Redesigning a minibinder against an N-acetyltransferase domain

The starting design is a 63-residue minibinder with three helices, set against an N-acetyltransferase domain-containing protein from Pseudonocardiaceae. It sits mostly on the target's own helices, where hydrophobic patches lie among many arginines.

Target sequence: MKPLRIRLMRHEDIDDWIRLYADEAVQRNNSHDAALIPAEDLRAMNEQWLDSQWHERLMYRVDTGKGELVGFTRLSLIDWRSQTCDMGIMLLPRHRRRLGLLAAFAMYDYIYDTLNLRVVLHQVMSGVEMMLAGDRVRSLAQATSPDHCYVTGEFRTCYWWAQTKADHEAVRQRNTERGARVRQRLGREA

Starting binder: MKTKEERKKEILKYLIEYFEDFYDIYNNFIVDEDDTDEEKLKILLEQLKDFEPELYKEVKKKL

Backbone model:
């Protein structure tokens, strides 16, 4: 059984989306304005997004292989002519650490290999948990704006960079090289 | 001769190092400091099975 199931979000998933979006730990890692939007407005936003899928936005539900909710991903600001998009990922905290990397990889494989897009544009704010490993985010940034936005009681720096298909392929190659190192260590321990 | 527990700890160390910085922009500490070594090993083996199935088989043989 596959560890994750990813499918297009449906109208029946909206309640689960809203409950996840309202989770305090999820909000702390996303946007301050999520706590300020009434549930009925969030529903209307999702209904509009689902009605307009395949234009500039695609919404996905992520489950475990058993069908337990893990979270949601999205492609947004899709420009099919230029082959660019943004990608967002919102996971329950209990699943983020175990399944988050797998979900992200699956989305990038899909973006670059199935949808044949060329560039994912990233924007990351300071203070998110991803940034705790985030010397790499700062090293990747092609643009930085200090005190760019006010989120969760503080002004945060925003970092932007463009990720290409070639960048994703380089990660795959590096992981292959790391695999070879594990094999070497296993043989040495024999 | 290494005990089964010593072998598990060594393999766990290798897998943690393998997955450290696995993708540049994501926190790749996919295990919690509060997880037992057994829980960590299970989680990382499941990750390895999906990303590197042949390496997973090799690691599993050594456990």
């Amino acid at each position: 059984m596959k560890p994750l199931r990813i499918r297009l979000m449906r109208h029946e998933d909206i309640d689960d989306w809203i409950r996840l979006y309202a989770d305090e730990a999820v909000q702390r890692n996303n946007s301050h304005d999520a706590a300020l939007i009434p549930a009925e407005d969030l529903r209307a936003m999702n209904e509009q997004w689902l009605d307009s899928q395949w234009h500039e936005r695609l919404m996905y539900r992520v489950d475990t292989g058993k069908g337990e909710l893990v979270g949601f991903t999205r492609l947004s600001l899709i420009d099919w002519r230029s082959q660019t998009c943004d990608m967002g990922i919102m996971l329950l905290p209990r699943h983020r650490r175990r399944l988050g990397l797998l979900a992200a990889f699956a989305m990038y494989d899909y973006i670059y290999d199935t949808l044949n897009l060329r560039v994912v544009l990233h924007q990351v704010m300071s203070g998110v948990e991803m940034m705790l490993a985030g010397d790499r985010v700062r090293s990747l940034a092609q643009a930085t704006s200090p005190d760019h936005c006010y989120v969760t009681g503080e002004f945060r720096t925003c970092y932007w960079w463009a990720q290409t298909k070639a960048d994703h392929e380089a990660v795959r190659q590096r992981n292959t090289e790391r695999g070879a190192r594990v094999r070497q260590r296993l043989g040495r321990e024999a | 001769m290494k005990t089964k527990e010593e072998r598990k700890k060594e393999i766990l160390k290798y897998l943690i190092e393998y997955f450290e910085d696995f993708y540049d922009i994501y926190n790749n500490f996919i295990v919690d400091e509060d997880d037992t070594d057994e829980e960590k090993l299970k989680i990382l083996l499941e990750q390895l099975k999906d990303f590197e199935p042949e390496l997973y088989k090799e690691v599993k043989k050594k456990l």

The binder's Tyr14, Tyr18 and Leu55 lie along the target's long final helix, while its Phe22 and Phe51 cover target Leu101 and Phe105. Nothing here is measured in a lab: the structures are predicted, and every effect is judged by computation.

Each variant is built on the current lead, the best design so far, and compared with it. All substitutions are in the binder, and any residue numbered above 63 belongs to the target.

What happens with tyrosine in place of Leu55, which rests against target Val182 and Arg183? The substitution is predicted to diminish binding sharply, so the starting design remains the current lead. No reliable bound arrangement emerges, perhaps because the larger ring does not fit between the helices.

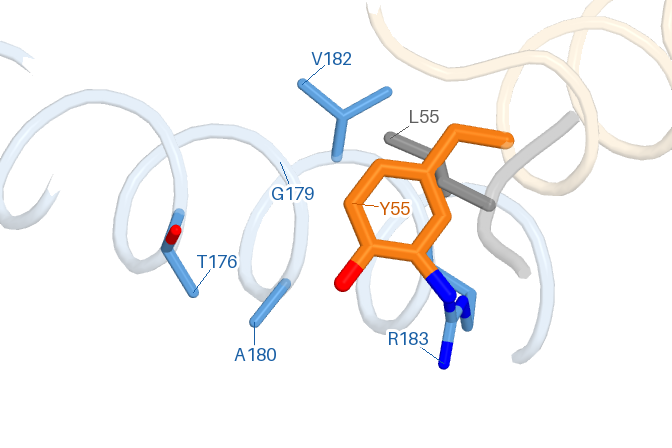
Tyrosine (new, orange) in place of Leu55 (old, gray), with target residues including Gly179, Val182 and Arg183 in blue. These views use one predicted model apiece and draw its polar contacts as dashes; the description keeps to bonds found in a majority of the models.

What about tryptophan in place of Tyr14, leucine in place of Phe19, valine in place of Ile30 and isoleucine in place of Glu52? Tyr14 lies against target Arg185, Leu186 and Glu189, hydrogen bonding to the last, while the others make little or no contact. Predicted binding is greatly diminished, and the variant is dropped. It has no dependable placement on the target, so contacts cannot show which change is responsible.

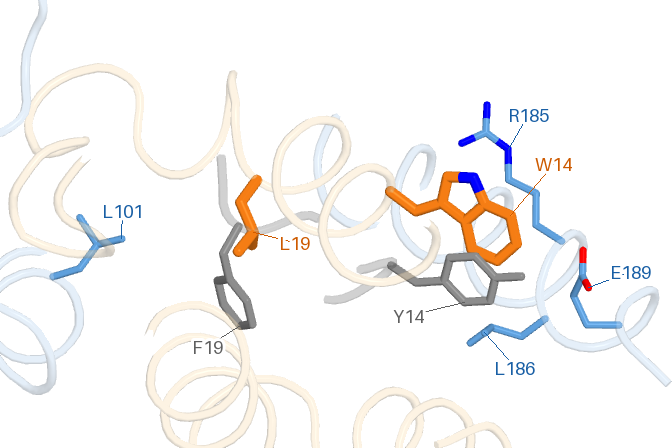
Tryptophan in place of Tyr14 and leucine in place of Phe19, with target Leu101, Arg185, Leu186 and Glu189.

How does the binder fare with leucine in place of Glu10, tryptophan in place of Tyr14, asparagine in place of Ile25 and threonine in place of Ile30? Glu10 sits near the like-charged target Glu189, beside Tyr14's site. Ile25 touches target His122 and Trp161, and Ile30 grazes Arg97 and Leu101. The set is predicted to boost binding and becomes the current lead. Trp14 keeps tyrosine's packing partners, Asn25 meets target Val171, and Thr30 makes a backbone hydrogen bond to Arg97. Leu10 plausibly relieves charge repulsion, though no single change can be credited. Tryptophan at 14 is evidently tolerated in this company.

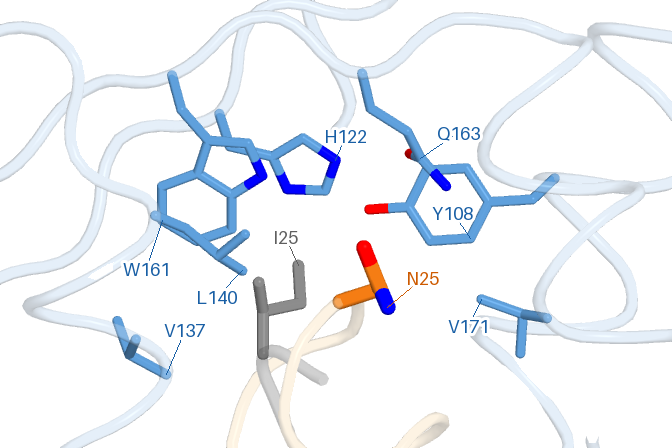
Asparagine in place of Ile25, with target His122, Trp161 and Val171.

Does glutamate in place of Asp24, the salt-bridge partner of target Arg136, make a difference? Predicted binding is essentially unchanged, and aspartate stays. Glutamate forms the same bridge, suggesting that the flexible arginine accommodates either length.

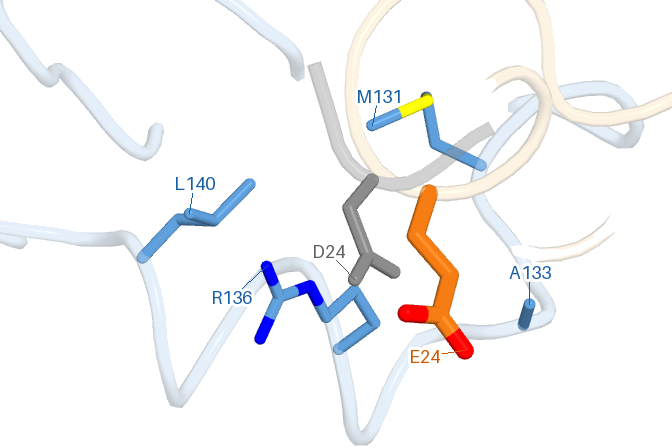
Glutamate in place of Asp24, with target Arg136 and Leu140.

What comes of alanine in place of Phe22, valine in place of Thr30 and phenylalanine in place of Asp50? Phe22 nestles among target Leu101, Phe105, Val171 and Asn175, and Thr30 bonds to Arg97. Asp50 touches target Pro3 and Leu102 and pairs with Arg98. Together these are predicted to diminish binding, and none is kept. Val30 retains the backbone bond and Phe50 the packing, without the salt bridge, but Ala22 hardly reaches the target. The space left by its missing ring is a likely cost.

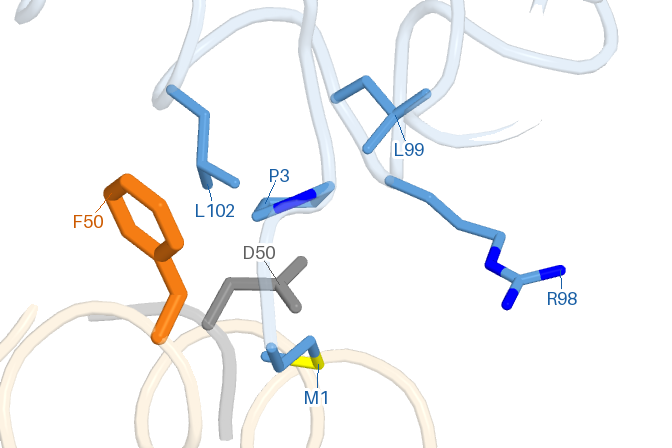
Phenylalanine in place of Asp50, with target Pro3, Arg98, Leu99 and Leu102.

And histidine in place of Asn28, lysine in place of Glu46 and aspartate in place of Val59? Asn28 brushes target Met130, Glu46 leans on Arg98, and Val59 on Leu186. This variant is predicted to diminish binding severely and is set aside. The binder shifts, Lys46 puts positive charge beside Arg98, and Asp59 leaves Leu186 for a salt bridge with the target's Lys2. Repulsion and lost hydrophobic contact may both contribute.

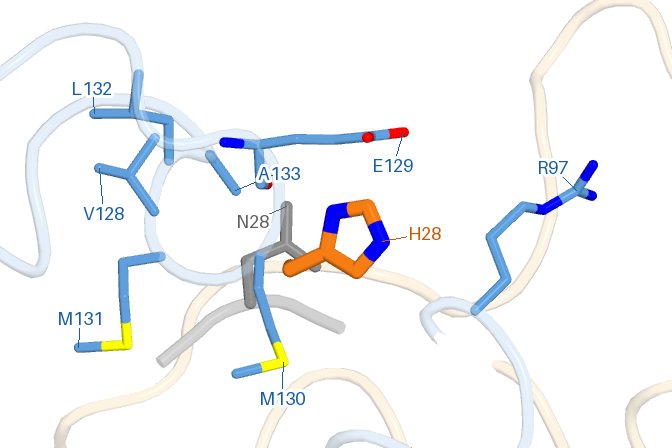
Histidine in place of Asn28, with target Glu129, Met130, Leu132 and Ala133.

What follows from glutamate in place of Thr30, tyrosine in place of Phe51 and asparagine in place of Lys62? Thr30 bonds to target Arg97, Phe51 covers Leu101, Leu102 and Phe105, and Lys62 touches Leu186. Modelled binding diminishes, so the current lead stands. Positions 30 and 62 keep those contacts, while Tyr51 trades Leu101 for Asn175. Its hydroxyl may suit this oily patch poorly.

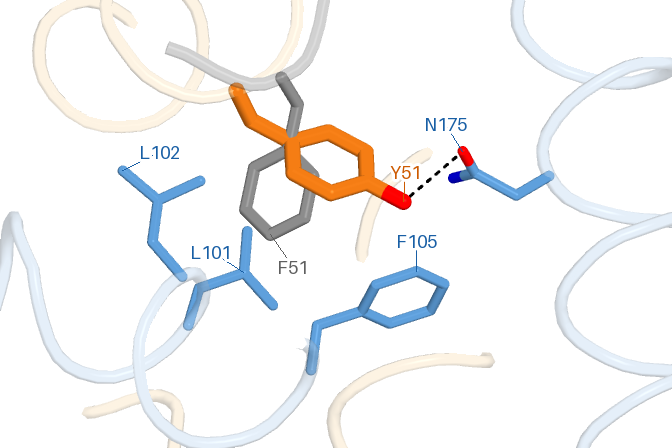
Tyrosine in place of Phe51, with target Leu101, Leu102, Phe105 and Asn175.

How about valine in place of Ile16, which touches target Leu132? Binding is predicted to stay about level, and isoleucine is retained. The shorter valine loses that contact, which therefore seems to matter little.

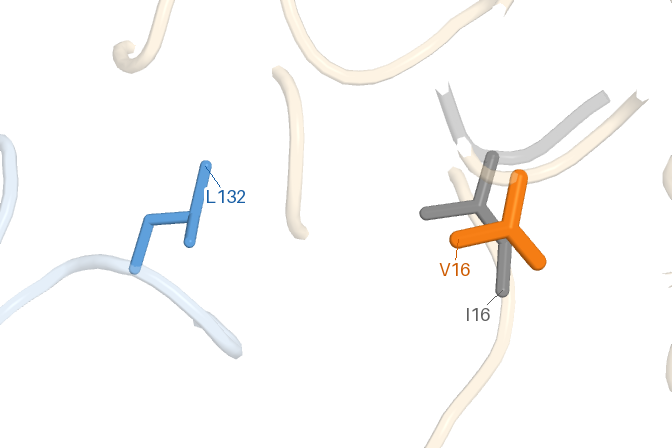
Valine in place of Ile16, with target Leu132.

What is the effect of glutamate in place of Asp21, serine in place of Tyr23 and aspartate in place of Ile43? Asp21 bridges target Arg174 and Arg178, Tyr23 touches Leu101 and Leu132, and Ile43 skims Arg97. The combination is predicted to diminish binding and goes no further. Glu21 pairs with Arg178 and Arg181, Ser23 keeps Leu101, and Asp43 pairs with Arg97. The new salt bridges may not repay the loss of hydrophobic bulk and of the link to Arg174.

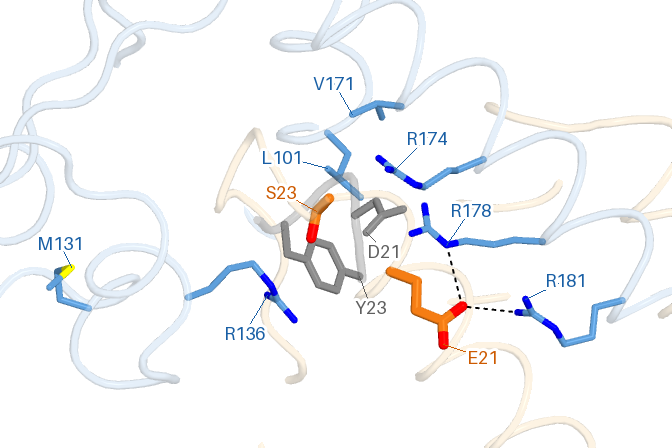
Glutamate in place of Asp21 and serine in place of Tyr23, with target Leu101, Arg174, Arg178 and Arg181.

What if the binder has asparagine in place of Tyr18, leucine in place of both Asn27 and Asn28, and glutamine in place of Leu55? Tyr18 hydrogen bonds to target Asn175 and, like Leu55, covers Gly179 and Val182. Asn27 and Asn28 make only glancing contact. Computed binding diminishes steeply, and the variant is discarded. No trustworthy complex results, possibly because polar side chains replace the packing along the target's final helix.

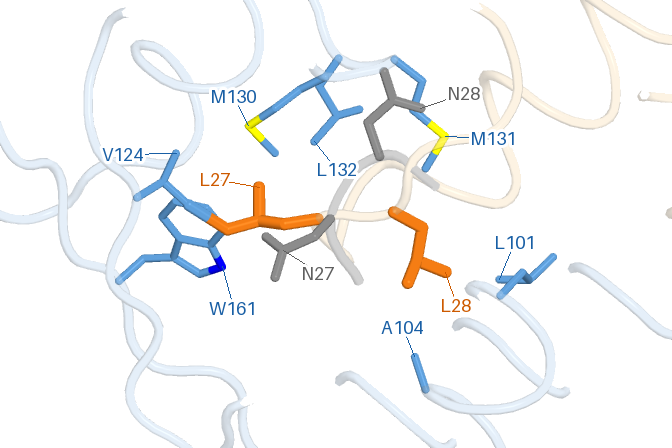
Leucine in place of Asn27 and of Asn28, with target Val124, Met130, Met131 and Trp161.

How do methionine in place of Phe22, tyrosine in place of Phe51 and methionine in place of Val59 compare? Both phenylalanines contact target Leu101 and Phe105, and Val59 meets Leu186. They are predicted to diminish binding greatly, leaving the current lead as it is. The methionines keep most of the old contacts, but Tyr51 leaves Phe105 and hydrogen bonds to the backbone of Leu101 and Leu102. Binder Tyr18 also loses Asn175, hinting that these modest changes disturb the wider fit.

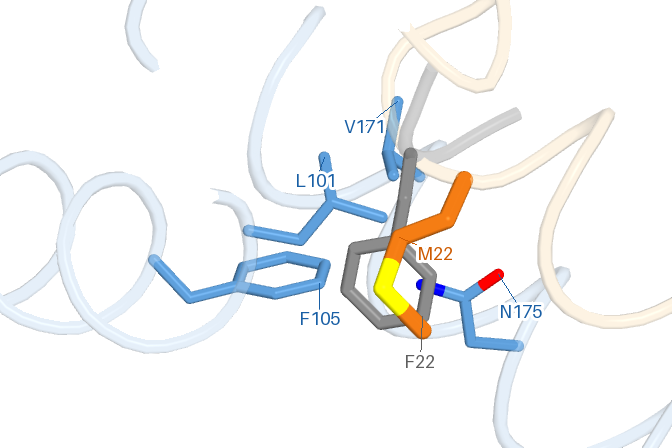
Methionine in place of Phe22, with target Leu101, Phe105, Val171 and Asn175.

What about aspartate in place of Trp14, with isoleucine in place of both Thr30 and Glu58? Trp14 spans target Arg185, Leu186 and Glu189, Thr30 bonds to Arg97, and Glu58 pairs with Arg183. Binding is expected to diminish by a wide margin, and these changes are dropped. Asp14 gains a salt bridge to Arg185 and Ile30 keeps the backbone bond, but Ile58 loses Arg183 and binder Lys2 loses Glu189. The new charge pair probably cannot replace a broad ring and the old bridges.

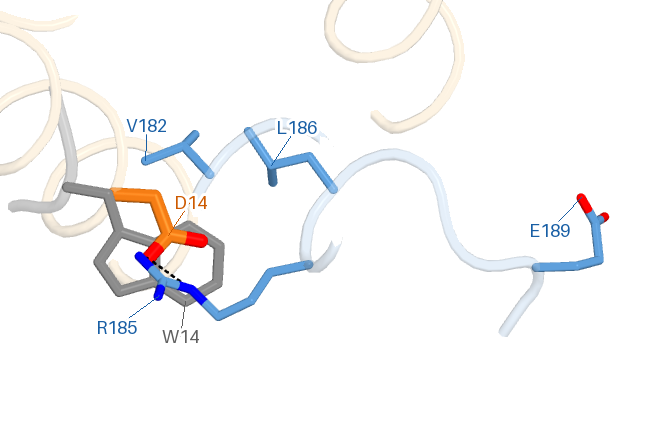
Aspartate in place of Trp14, with target Arg185, Leu186 and Glu189.

Does leucine in place of Ile43, which only grazes target Arg97, change anything? It is predicted to boost binding and joins the current lead. Leucine touches Arg97 just as lightly, so the contacts do not explain the gain. Its greater preference for helices is one possibility.

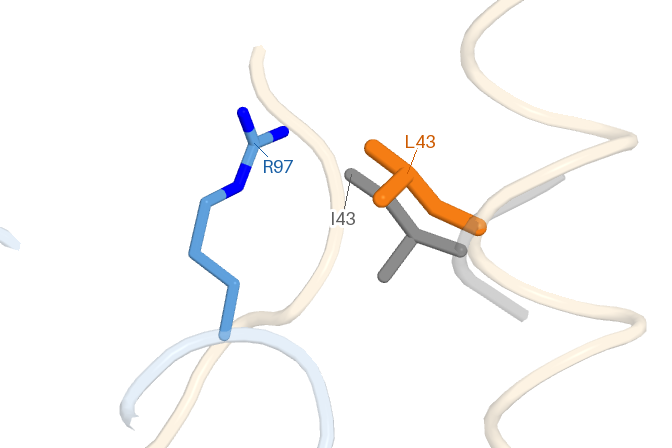
Leucine in place of Ile43, with target Arg97.

What happens with lysine in place of Asn27, alanine in place of Leu43 and tyrosine in place of Phe51? Asn27 now rests on target Met130, Leu43 brushes Arg97, and Phe51 covers Leu102 and Phe105. The prediction is diminished binding, so the variant is passed over. Lys27 bonds backbone to backbone with Met130, Ala43 loses contact, and Tyr51 again gives up Phe105. Thinner hydrophobic packing could be the reason.

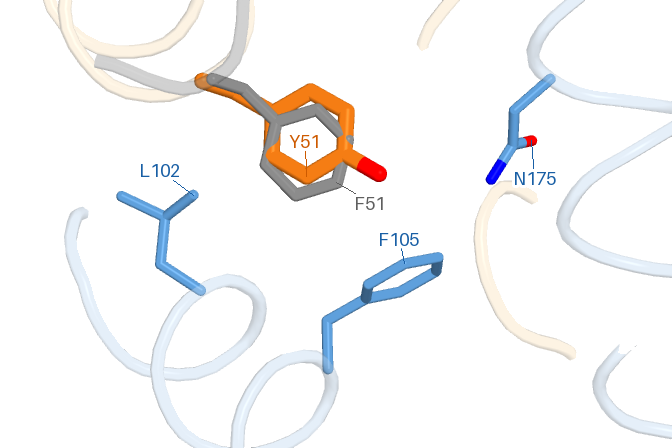
Tyrosine in place of Phe51, with target Leu102, Phe105 and Asn175.

And alanine in place of Tyr23, aspartate in place of Glu54 and tyrosine in place of Glu58? Tyr23 and Glu54 only skim target Leu101 and Arg183 respectively, while Glu58 forms a salt bridge with Arg183. This set is predicted to diminish binding and is not kept. Ala23 makes no lasting contact, and Tyr58 lies against Arg183 and Leu186, packing that may be worth less than the lost charge pair.

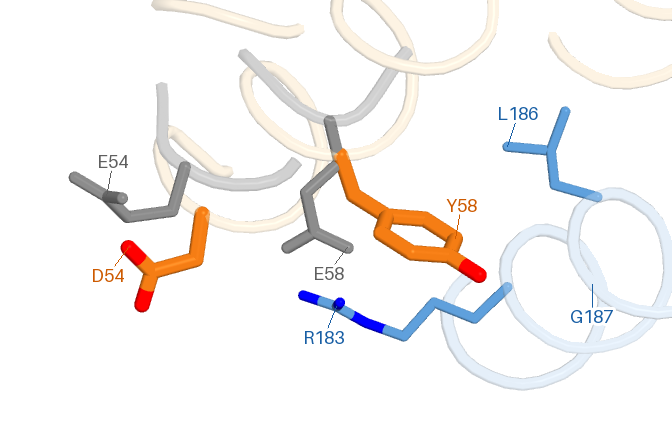
Tyrosine in place of Glu58 and aspartate in place of Glu54, with target Arg183, Leu186 and Gly187.

What comes of lysine in place of Tyr18, tyrosine in place of Glu46, valine in place of Phe51 and tryptophan in place of Leu55? Tyr18 and Leu55 meet at target Val182, Glu46 touches Arg98, and Phe51 covers Leu102 and Phe105. Predicted binding diminishes drastically, and the current lead holds. With no credible complex to inspect, plausible causes include lysine's charge near Arg178, a gap at 51 and crowding at 55.

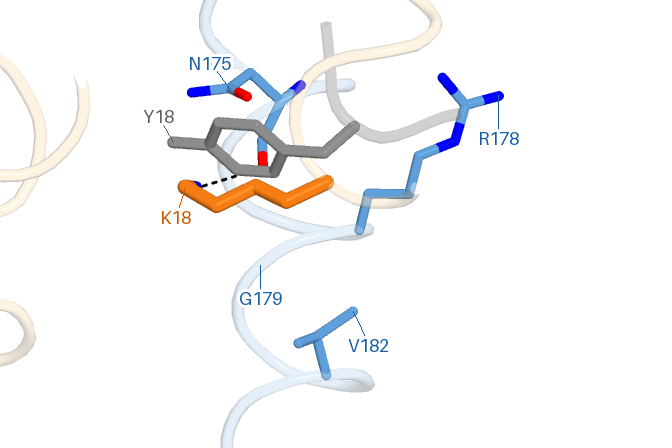
Lysine in place of Tyr18, with target Asn175, Arg178, Gly179 and Val182.

How does the binder fare with glutamine in place of Glu46, phenylalanine in place of Asp50 and aspartate in place of Glu52? Glu46 and Asp50 both contact target Arg98, Asp50 also touches target Pro3 and Leu102, and Glu52 grazes Asn175. The variant is predicted to boost binding and becomes the current lead. Gln46 eases off Arg98, Phe50 spreads over target Pro3, Arg98, Leu99 and Leu102, and Asp52 pairs with Arg183. Binder Phe29 also gains Ile89 and Leu91. Added packing and the new bridge may share the credit, and the earlier loss with Phe50 may reflect its companions, particularly Ala22.

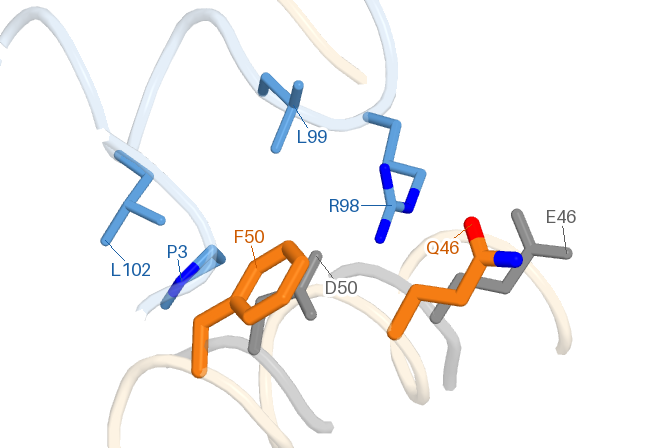
Phenylalanine in place of Asp50 and glutamine in place of Glu46, with target Pro3, Arg98, Leu99 and Leu102.

That variant is the best overall, with a confidently modelled interface and a large predicted boost in binding over the start. It carries Leu10, Trp14, Asn25, Thr30, Leu43, Gln46, Phe50 and Asp52.

Final binder: MKTKEERKKLILKWLIEYFEDFYDNYNNFTVDEDDTDEEKLKLLLQQLKFFDPELYKEVKKKL

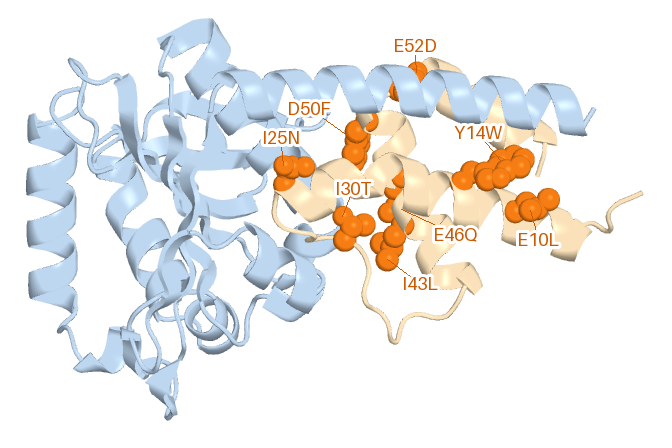
The final complex, with the target pale blue, the binder pale orange and side chains that differ from the start as orange spheres.

What does this target want from a binder? The predictions favor aromatic rings at binder positions 14 and 18 and leucine at 55 along the target's final helix, with phenylalanines at 22, 29, 50 and 51 over the patch around Leu101, Leu102 and Phe105. Acids at 21, 24, 52 and 58 meet the surrounding target arginines, and leucine is preferred to isoleucine at 43.

The predictions disfavor a bulky ring at 55. Less certainly, since these changes come in groups, they argue against tyrosine at 51, removing the rings at 14, 18 or 22, losing the acid at 58, placing an acid at 59 beside target Leu186, and bringing positive charge near the target's arginines.